# Designing a minibinder against a bacterial AAA family ATPase

The target is a bacterial AAA family ATPase: MNQGRIIVITGSPGTGKTTTASIVAKESNMDKSVHMHTDDFFHYLSKGAIPPHLPESNEQNLVVIEAFLEAAKRYARGGYDVIVDGIVGPWFLEPWKALAQEDYEVHYIVLRASMEIRLRSKLKSVLIVQYLKILYNRN

The starting binder is: MSEKIEILVEFKEPNGTVAVAIIDDKMYLIFDIGGKTFRYPADISEDTSDEELSKIIEEARKKAEEEYKKAQ

Backbone model:
């Protein structure tokens, strides 16, 4: 199968998720890749948007994340290496875990250390890219 | 004296977690298998080739799996 992968890069604020995800997507070992940022799907809301941190936004947030997940699945079925970055709280983790039950290749990567120096940021990106290459080449 | 442990990244797998960490300024691979932790020094840097990195990780993983089996 030439189906792509879904790579979830998450971690606390300040760990360099977006920068790392951008590098990982550009240096993918696959022929094509996409970097998807969850905030973009919230920004698409044009009318009736509720700030996502408010309790009354829960139904909205579920719709947005489910739409985002369907887009990620569609790219994966198109053969893209799909790099997802964003804050994944406990409420969003279960939909991502369910992807493995739906025959998608999903990898969940948690950034821990701060990206206060560029050397550590580059090292994280290199480690992630090479780890994913090992998994891609494994039989 | 306490160790200074800095975890850089964790790869969450169904059967356990693989972490890359710096412990007292040295790189380690830390495997969590069946609730037990196995750590191995790893000579990994930005200069490490793809092939060498793959070898380092796979050799450490196999050693961790063997040690886990012996502890069962």
């Amino acid at each position: 199968m030439n189906q792509g992968r879904i790579i979830v890069i998450t971690g606390s604020p300040g760990t360099g998720k977006t920068t790392t995800a951008s590098i990982v997507a550009k240096e993918s070992n696959m022929d094509k890749s996409v970097h998807m940022h969850t905030d973009d799907f919230f920004h698409y809301l044009s009318k009736g948007a509720i700030p996502p941190h408010l309790p009354e936004s829960n139904e909205q947030n579920l719709v947005v994340i489910e739409a985002f997940l369907e887009a990620a699945k569609r790219y994966a079925r198109g053969g893209y290496d799909v790099i997802v970055d964003g804050i994944v709280g406990p409420w969003f983790l279960e939909p991502w875990k369910a992807l493995a039950q739906e025959d998608y290749e999903v990898h969940y990567i948690v950034l821990r250390a701060s990206m206060e120096i560029r050397l550590r940021s580059k090292l994280k990106s290199v480690l992630i890219v090479q780890y994913l290459k090992i998994l891609y080449n494994r039989n | 004296m306490s160790e200074k442990i800095e975890i850089l990244v964790e790869f969450k797998e169904p059967n356990g977690t693989v972490a890359v960490a710096i412990i007292d300024d040295k790189m380690y691979l830390i495997f969590d298998i069946g609730g037990k932790t196995f750590r191995y020094p790893a000579d990994i840097s930005e200069d490490t080739s793809d092939e060498e990195l793959s070898k380092i990780i796979e050799e450490a993983r196999k050693k961790a799996e063997e040690e886990y089996k012996k502890a069962q």

All structures and binding effects described here are predicted by computation rather than measured.

## The binder's first strand and helix

Q: In round 1, does the binder tolerate glutamate 13 to aspartate, valine 20 to alanine and leucine 53 to histidine without losing affinity?

A: Yes, predicted affinity is about unchanged. On the binder's first strand, the shorter Asp13 loses the hydrogen bond to target Tyr131. Second-strand Ala20 still meets target Leu127, and helix residue His53 reaches target Val126 and Leu127 as well as Gln130. Gains may offset losses. The starting binder remains the parent sequence, the best design so far.

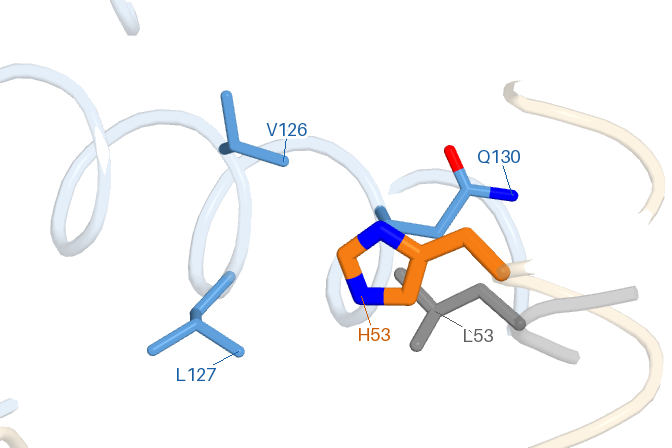
Binder leucine 53 (gray) to histidine (orange), with target Val126, Leu127 and Gln130 (blue). In every panel, a dashed line is a polar contact in that particular model; only those that persist from model to model count as bonds in the text.

Q: In round 2, do lysine 12 to leucine and aspartate 50 to proline improve or worsen binding?

A: They improve predicted binding, and both enter the parent sequence. Binder Leu12 keeps the backbone hydrogen bond to target Tyr108 and lies against Tyr108 and Val110. It probably suits these nonpolar neighbors, and it removes a positive charge near target Arg112. In the helix, Pro50 still touches target Gln130 and Lys133 but gives up the hydrogen bond and salt bridge to them. Neither replacement is tested alone.

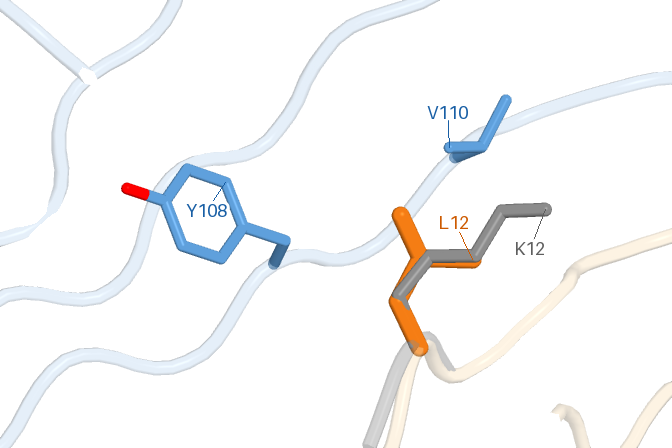
Binder lysine 12 to leucine, with target Tyr108 and Val110.

Q: Is round 3, with lysine 4 to serine, leucine 8 to valine, valine 9 to isoleucine and proline 50 to alanine, affinity-enhancing, affinity-reducing or neutral?

A: It is predicted to be affinity-enhancing, and all four are carried forward. Binder Val8 trades contact with target Arg120 and Leu123 for Lys124 and adds a backbone hydrogen bond to Ala113. The larger Ile9 reaches target Ile109 as well as Leu111 and Ile128. Loop position 4 stays free of the target and Ala50 keeps proline's contacts, so a better-seated strand is a plausible explanation.

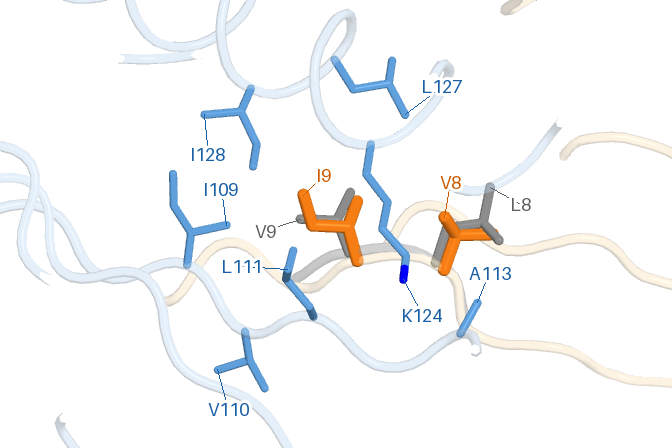
Binder leucine 8 to valine and valine 9 to isoleucine, with target Ile109, Leu111, Ala113, Lys124 and Ile128.

Q: In round 4, what do serine 4 to lysine, glutamate 6 to tyrosine and leucine 53 to isoleucine do to binding?

A: Modelled binding becomes stronger, giving a new parent sequence. Binder position 6 gives up a salt bridge with target Arg120 and lays its new ring against Glu116 and Ile117. Ile53 keeps only target Gln130, while Lys4 has no lasting partner. Binder Val8, Ile22 and Ile44 newly meet target Leu119, Ile117 and Leu127, respectively. This nonpolar contact may outweigh the losses, which include binder Ile7's backbone hydrogen bond to target Ala113.

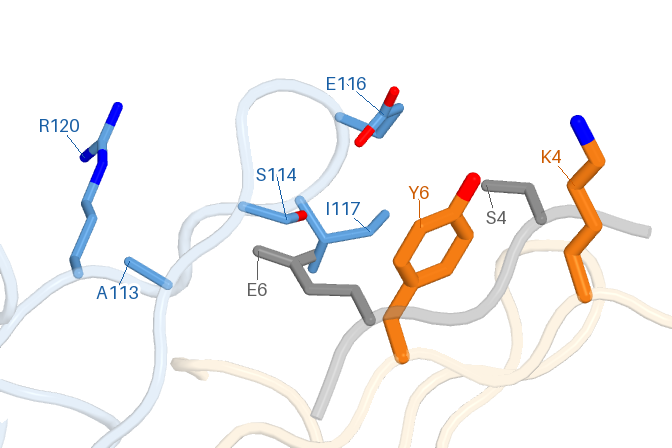
Binder glutamate 6 to tyrosine and serine 4 to lysine, with target Glu116, Ile117 and Arg120.

## Around target Arg112, Glu116 and Arg120

Q: Does round 5, with isoleucine 22 to leucine, glutamate 46 to valine, isoleucine 53 to glutamine and serine 54 to leucine, raise binding?

A: It doesn't; predicted binding falls sharply, and the parent sequence stays. No reliable complex emerges, so the cause is uncertain. Valine cannot form the salt bridge that binder loop residue Glu46 makes with target Arg120, but the other replacements also alter side chains facing target Ile117, Gln130 and Ile134.

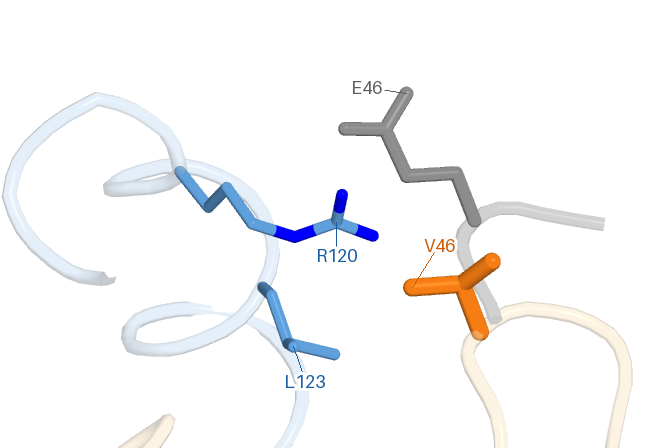
Binder glutamate 46 to valine, with target Arg120 and Leu123.

Q: In round 6, are leucine 12 to phenylalanine, glutamate 46 to aspartate and isoleucine 53 to valine tolerated?

A: No, predicted affinity drops, and none is kept. Binder Phe12 retains leucine's contacts. Asp46 holds the salt bridge to target Arg120 but loses Leu123, while Val53 adds target Val126 and Leu127. With mixed gains and losses elsewhere too, the contacts do not clearly explain the drop.

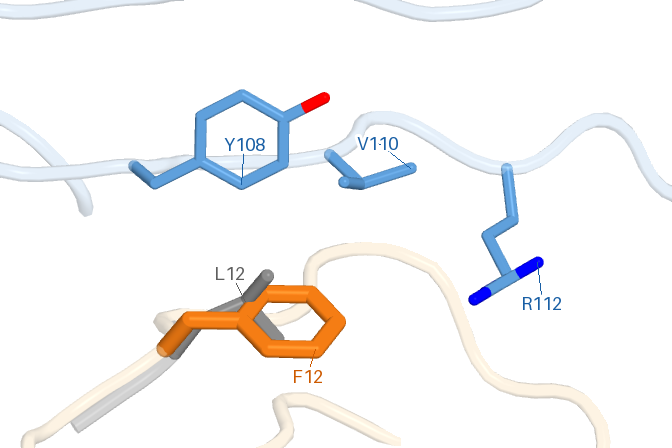
Binder leucine 12 to phenylalanine, with target Tyr108, Val110 and Arg112.

Q: In round 7, do tyrosine 6 to glutamate and alanine 50 to proline improve or worsen binding?

A: They worsen computed binding and are set aside. Binder Glu6 loses the ring's contact with target Ile117 and sits by Ser114, close to the like charge of Glu116. Pro50 touches target Gln130 just as alanine does, which suggests position 6 as the cause without proving it.

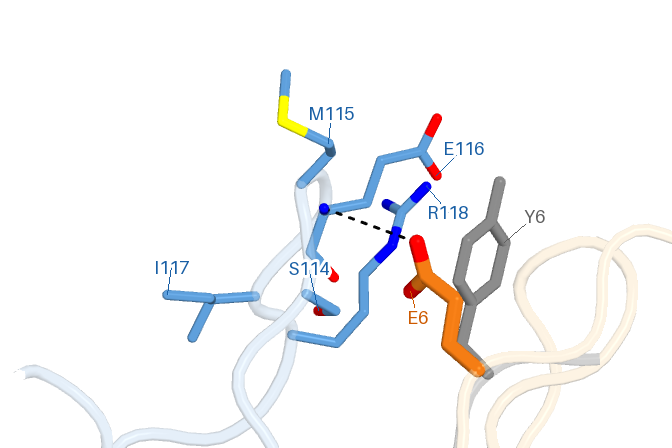
Binder tyrosine 6 to glutamate, with target Ser114, Glu116 and Ile117.

Q: How would you classify round 8, with isoleucine 7 to tyrosine, glutamate 10 to serine, isoleucine 53 to threonine and isoleucine 57 to alanine?

A: It is strongly affinity-reducing in the prediction and is dropped. Binder Tyr7 still rests on target Arg112, but Ser10 offers that arginine a hydrogen bond in place of a salt bridge. Thr53 adds target Val126, while the small Ala57 only grazes target Ile134. Lost charge pairing and thinner helix contact may both contribute.

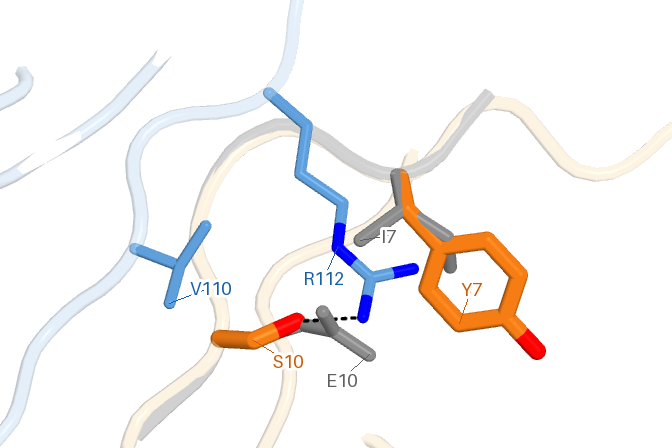
Binder glutamate 10 to serine and isoleucine 7 to tyrosine, with target Val110 and Arg112.

## Between the target's strand and helix

Q: In round 9, what consequence do phenylalanine 11 to tyrosine and glutamate 58 to serine have?

A: Predicted binding becomes far weaker, with no dependable placement of the binder, and neither is kept. The parent's Phe11 nestles among target Ile109, Ile128 and Tyr131, where an added hydroxyl may be costly to bury. Shortening binder Glu58 could also remove its contact with target Ile134.

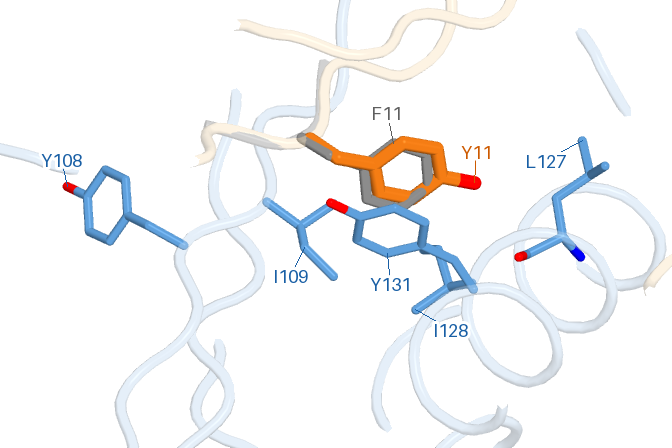
Binder phenylalanine 11 to tyrosine, with target Ile109, Ile128 and Tyr131.

Q: Does round 10, with valine 8 to glutamate, glutamate 13 to tyrosine, glutamate 46 to phenylalanine and alanine 50 to serine, raise binding?

A: It doesn't; it greatly lowers predicted binding, so the parent sequence stands. Binder Glu8 keeps its backbone bond to target Arg112 but puts a charge against nonpolar Leu119. Tyr13 hydrogen-bonds to target His107 instead of Tyr131, Phe46 forfeits the salt bridge to target Arg120, and Ser50 scarcely reaches target Gln130. Any of these could matter.

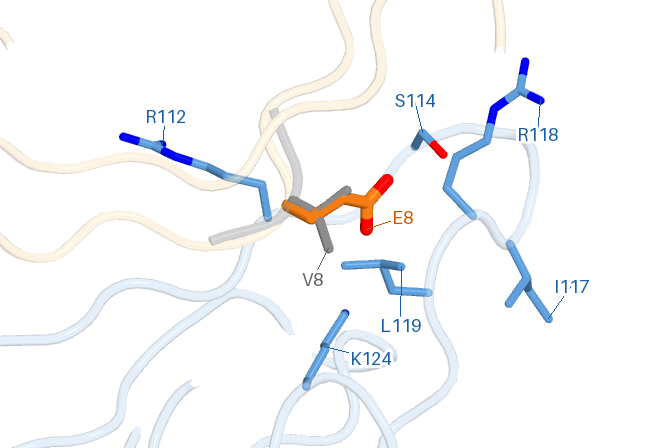
Binder valine 8 to glutamate, with target Arg112, Arg118, Leu119 and Lys124.

Q: In round 11, are isoleucine 7 to leucine, isoleucine 9 to tryptophan, glutamate 13 to glycine and aspartate 25 to proline tolerated?

A: No, much of the predicted affinity is lost, and the variant, whose bound structure is uncertain, is discarded. Tryptophan may be too bulky for binder Ile9's place among target Leu111, Lys124, Leu127 and Ile128. Glycine in the strand or proline in a loop could also disturb the binder's fold.

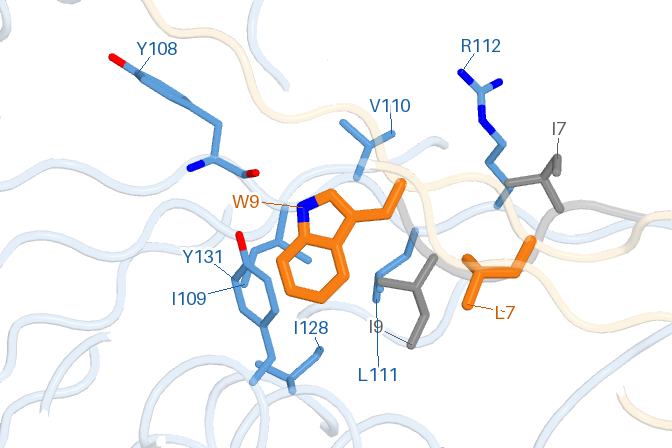
Binder isoleucine 9 to tryptophan and isoleucine 7 to leucine, overlaid on the parent complex with target Leu111, Arg112 and Ile128.

Q: In round 12, do tyrosine 6 to aspartate, isoleucine 7 to aspartate, phenylalanine 11 to valine and methionine 27 to tryptophan improve or worsen binding?

A: They greatly worsen modelled binding and are not kept. Without a trustworthy complex, only the old contacts offer clues. The aspartates remove nonpolar surface facing target Ile117 and Arg112, valine may underfill binder Phe11's site, and third-strand Trp27 may crowd target Leu127.

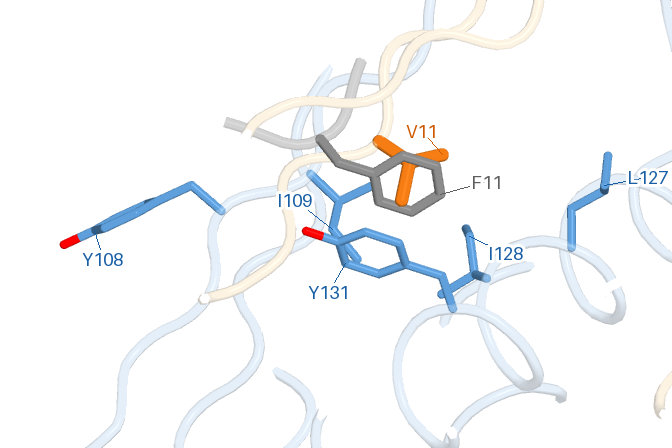
Binder phenylalanine 11 to valine, overlaid on the parent complex with target Ile109, Ile128 and Tyr131.

Q: Is round 13, with valine 20 to lysine and isoleucine 22 to glycine, affinity-enhancing, affinity-reducing or neutral?

A: It is predicted to be strongly affinity-reducing and is dropped. The binder finds no convincing position on the target. Lys20 would bring a charge near target Leu127, while Gly22 removes the side chain that meets target Ile117 and may loosen the binder's second strand.

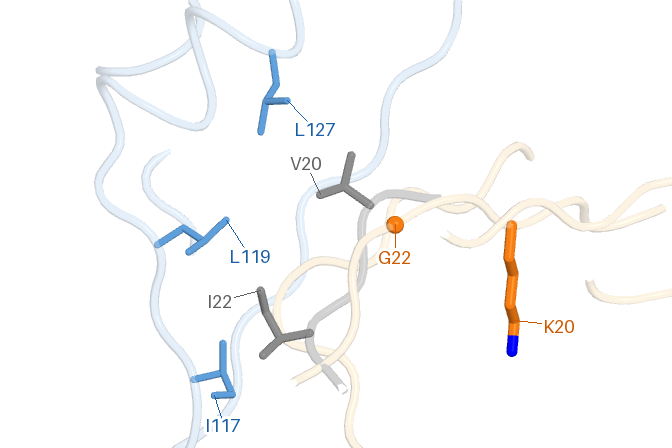
Binder isoleucine 22 to glycine and valine 20 to lysine, overlaid on the parent complex with target Ile117, Leu119 and Leu127.

Q: In round 14, what follows from isoleucine 7 to valine, phenylalanine 11 to arginine, serine 45 to arginine and arginine 61 to leucine?

A: Computed binding becomes far weaker, with no reliable complex, and the parent sequence stays. Binder Arg11 would put a charge among target Ile109, Ile128 and Tyr131. That cost may exceed any relief from removing binder Arg61's like charge near target Arg138, though neither effect is isolated.

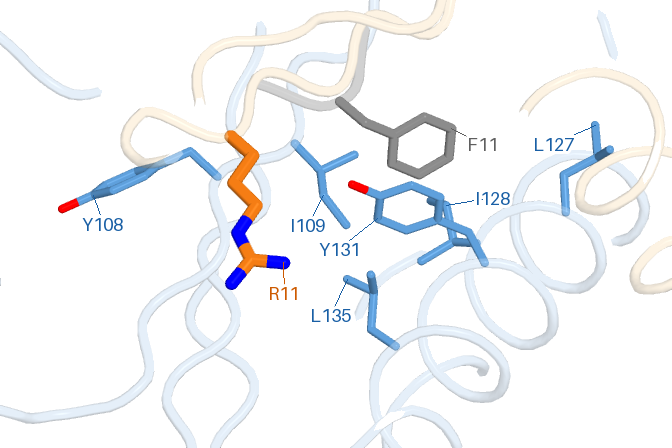
Binder phenylalanine 11 to arginine, overlaid on the parent complex with target Ile109, Ile128 and Tyr131.

## The helix face and neighboring strands

Q: In round 15, do isoleucine 9 to valine and isoleucine 53 to leucine raise binding?

A: They don't; predicted binding is much lower, and both isoleucines stay. Binder Val9 loses target Lys124 but keeps Leu111, Leu127 and Ile128, while Leu53 gains target Ile134. Binder Val8 also leaves target Leu119. Both replacements restore starting residues, and these small shifts do not explain so large a drop.

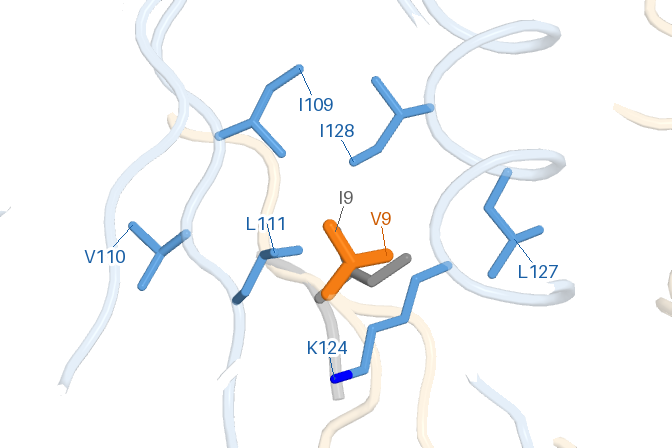
Binder isoleucine 9 to valine, with target Leu111, Lys124, Leu127 and Ile128.

Q: In round 16, are leucine 12 to methionine, valine 20 to glutamate and isoleucine 53 to asparagine tolerated?

A: No, expected affinity falls steeply, and none is carried forward. The new contacts cannot be modelled reliably. As in round 13, a charge at binder position 20 may be unwelcome near target Leu127, but the side chains against target Tyr108, Val110 and Gln130 change too.

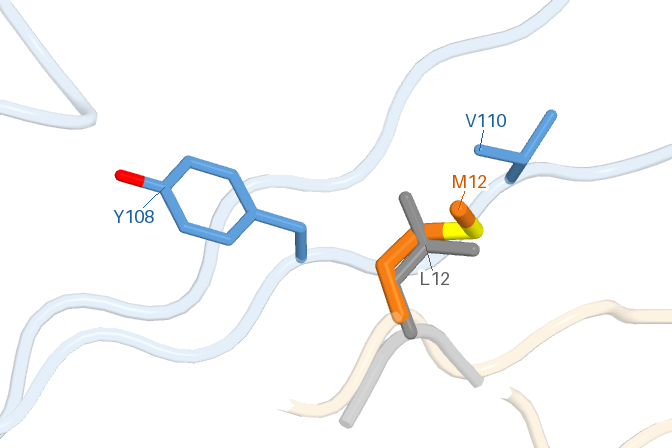
Binder leucine 12 to methionine, with target Tyr108 and Val110.

Q: In round 17, do tyrosine 6 to glutamate, glutamate 59 to lysine and arginine 61 to lysine improve or worsen binding?

A: They worsen predicted binding and are set aside. Binder Glu6 hydrogen-bonds to target Ser114 but again loses Ile117 and sits near negative Glu116. Lys59 has no lasting target contact, and Lys61 only brushes target Ile134 and Leu135. Together with round 7, this suggests that tyrosine suits position 6 better.

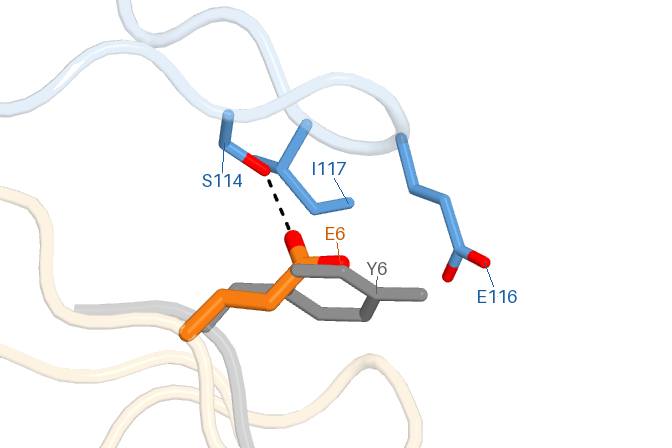
Binder tyrosine 6 to glutamate, beside target Ser114, Glu116 and Ile117.

## The whole interface

The best design comes from round 4 and is predicted to bind far better than the start: MSEKIYIVIEFLEPNGTVAVAIIDDKMYLIFDIGGKTFRYPADISEDTSAEEISKIIEEARKKAEEEYKKAQ

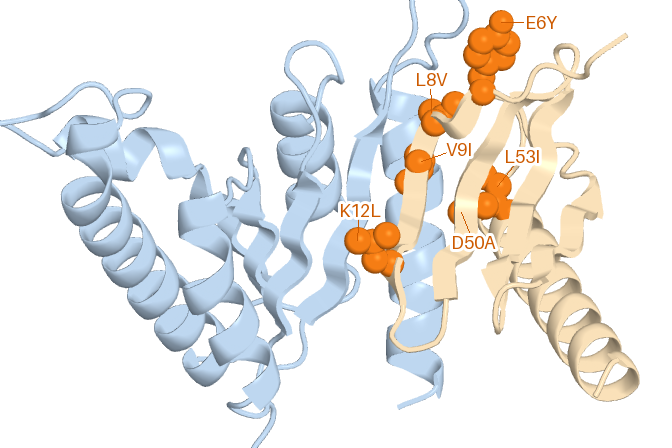
The final complex, with the target pale blue, the binder pale orange and the side chains that differ from the start as orange spheres.

The predictions favor a binder strand whose positions 8, 10 and 12 pair with the backbone of target Arg112, Val110 and Tyr108. Between them, nonpolar Ile9 and Phe11 fit against the target's strand and helix. Also favored are an aromatic ring at 6 against target Ile117, valine at 8, an acid at 10 for target Arg112, and uncharged leucine at 12.

Support comes from binder Ile22 on target Ile117, an acid at 46 for target Arg120, Ala50 and Ile53 against target Gln130, and Ile57 against target Ile134.

Because replacements come in groups, rules for single positions remain inferences. The predictions disfavor variants with acids at binder positions 6 to 8, tryptophan at 9, a smaller or more polar side chain at 11, a charge at 20, glycine at 22, or no acid at 10 or 46.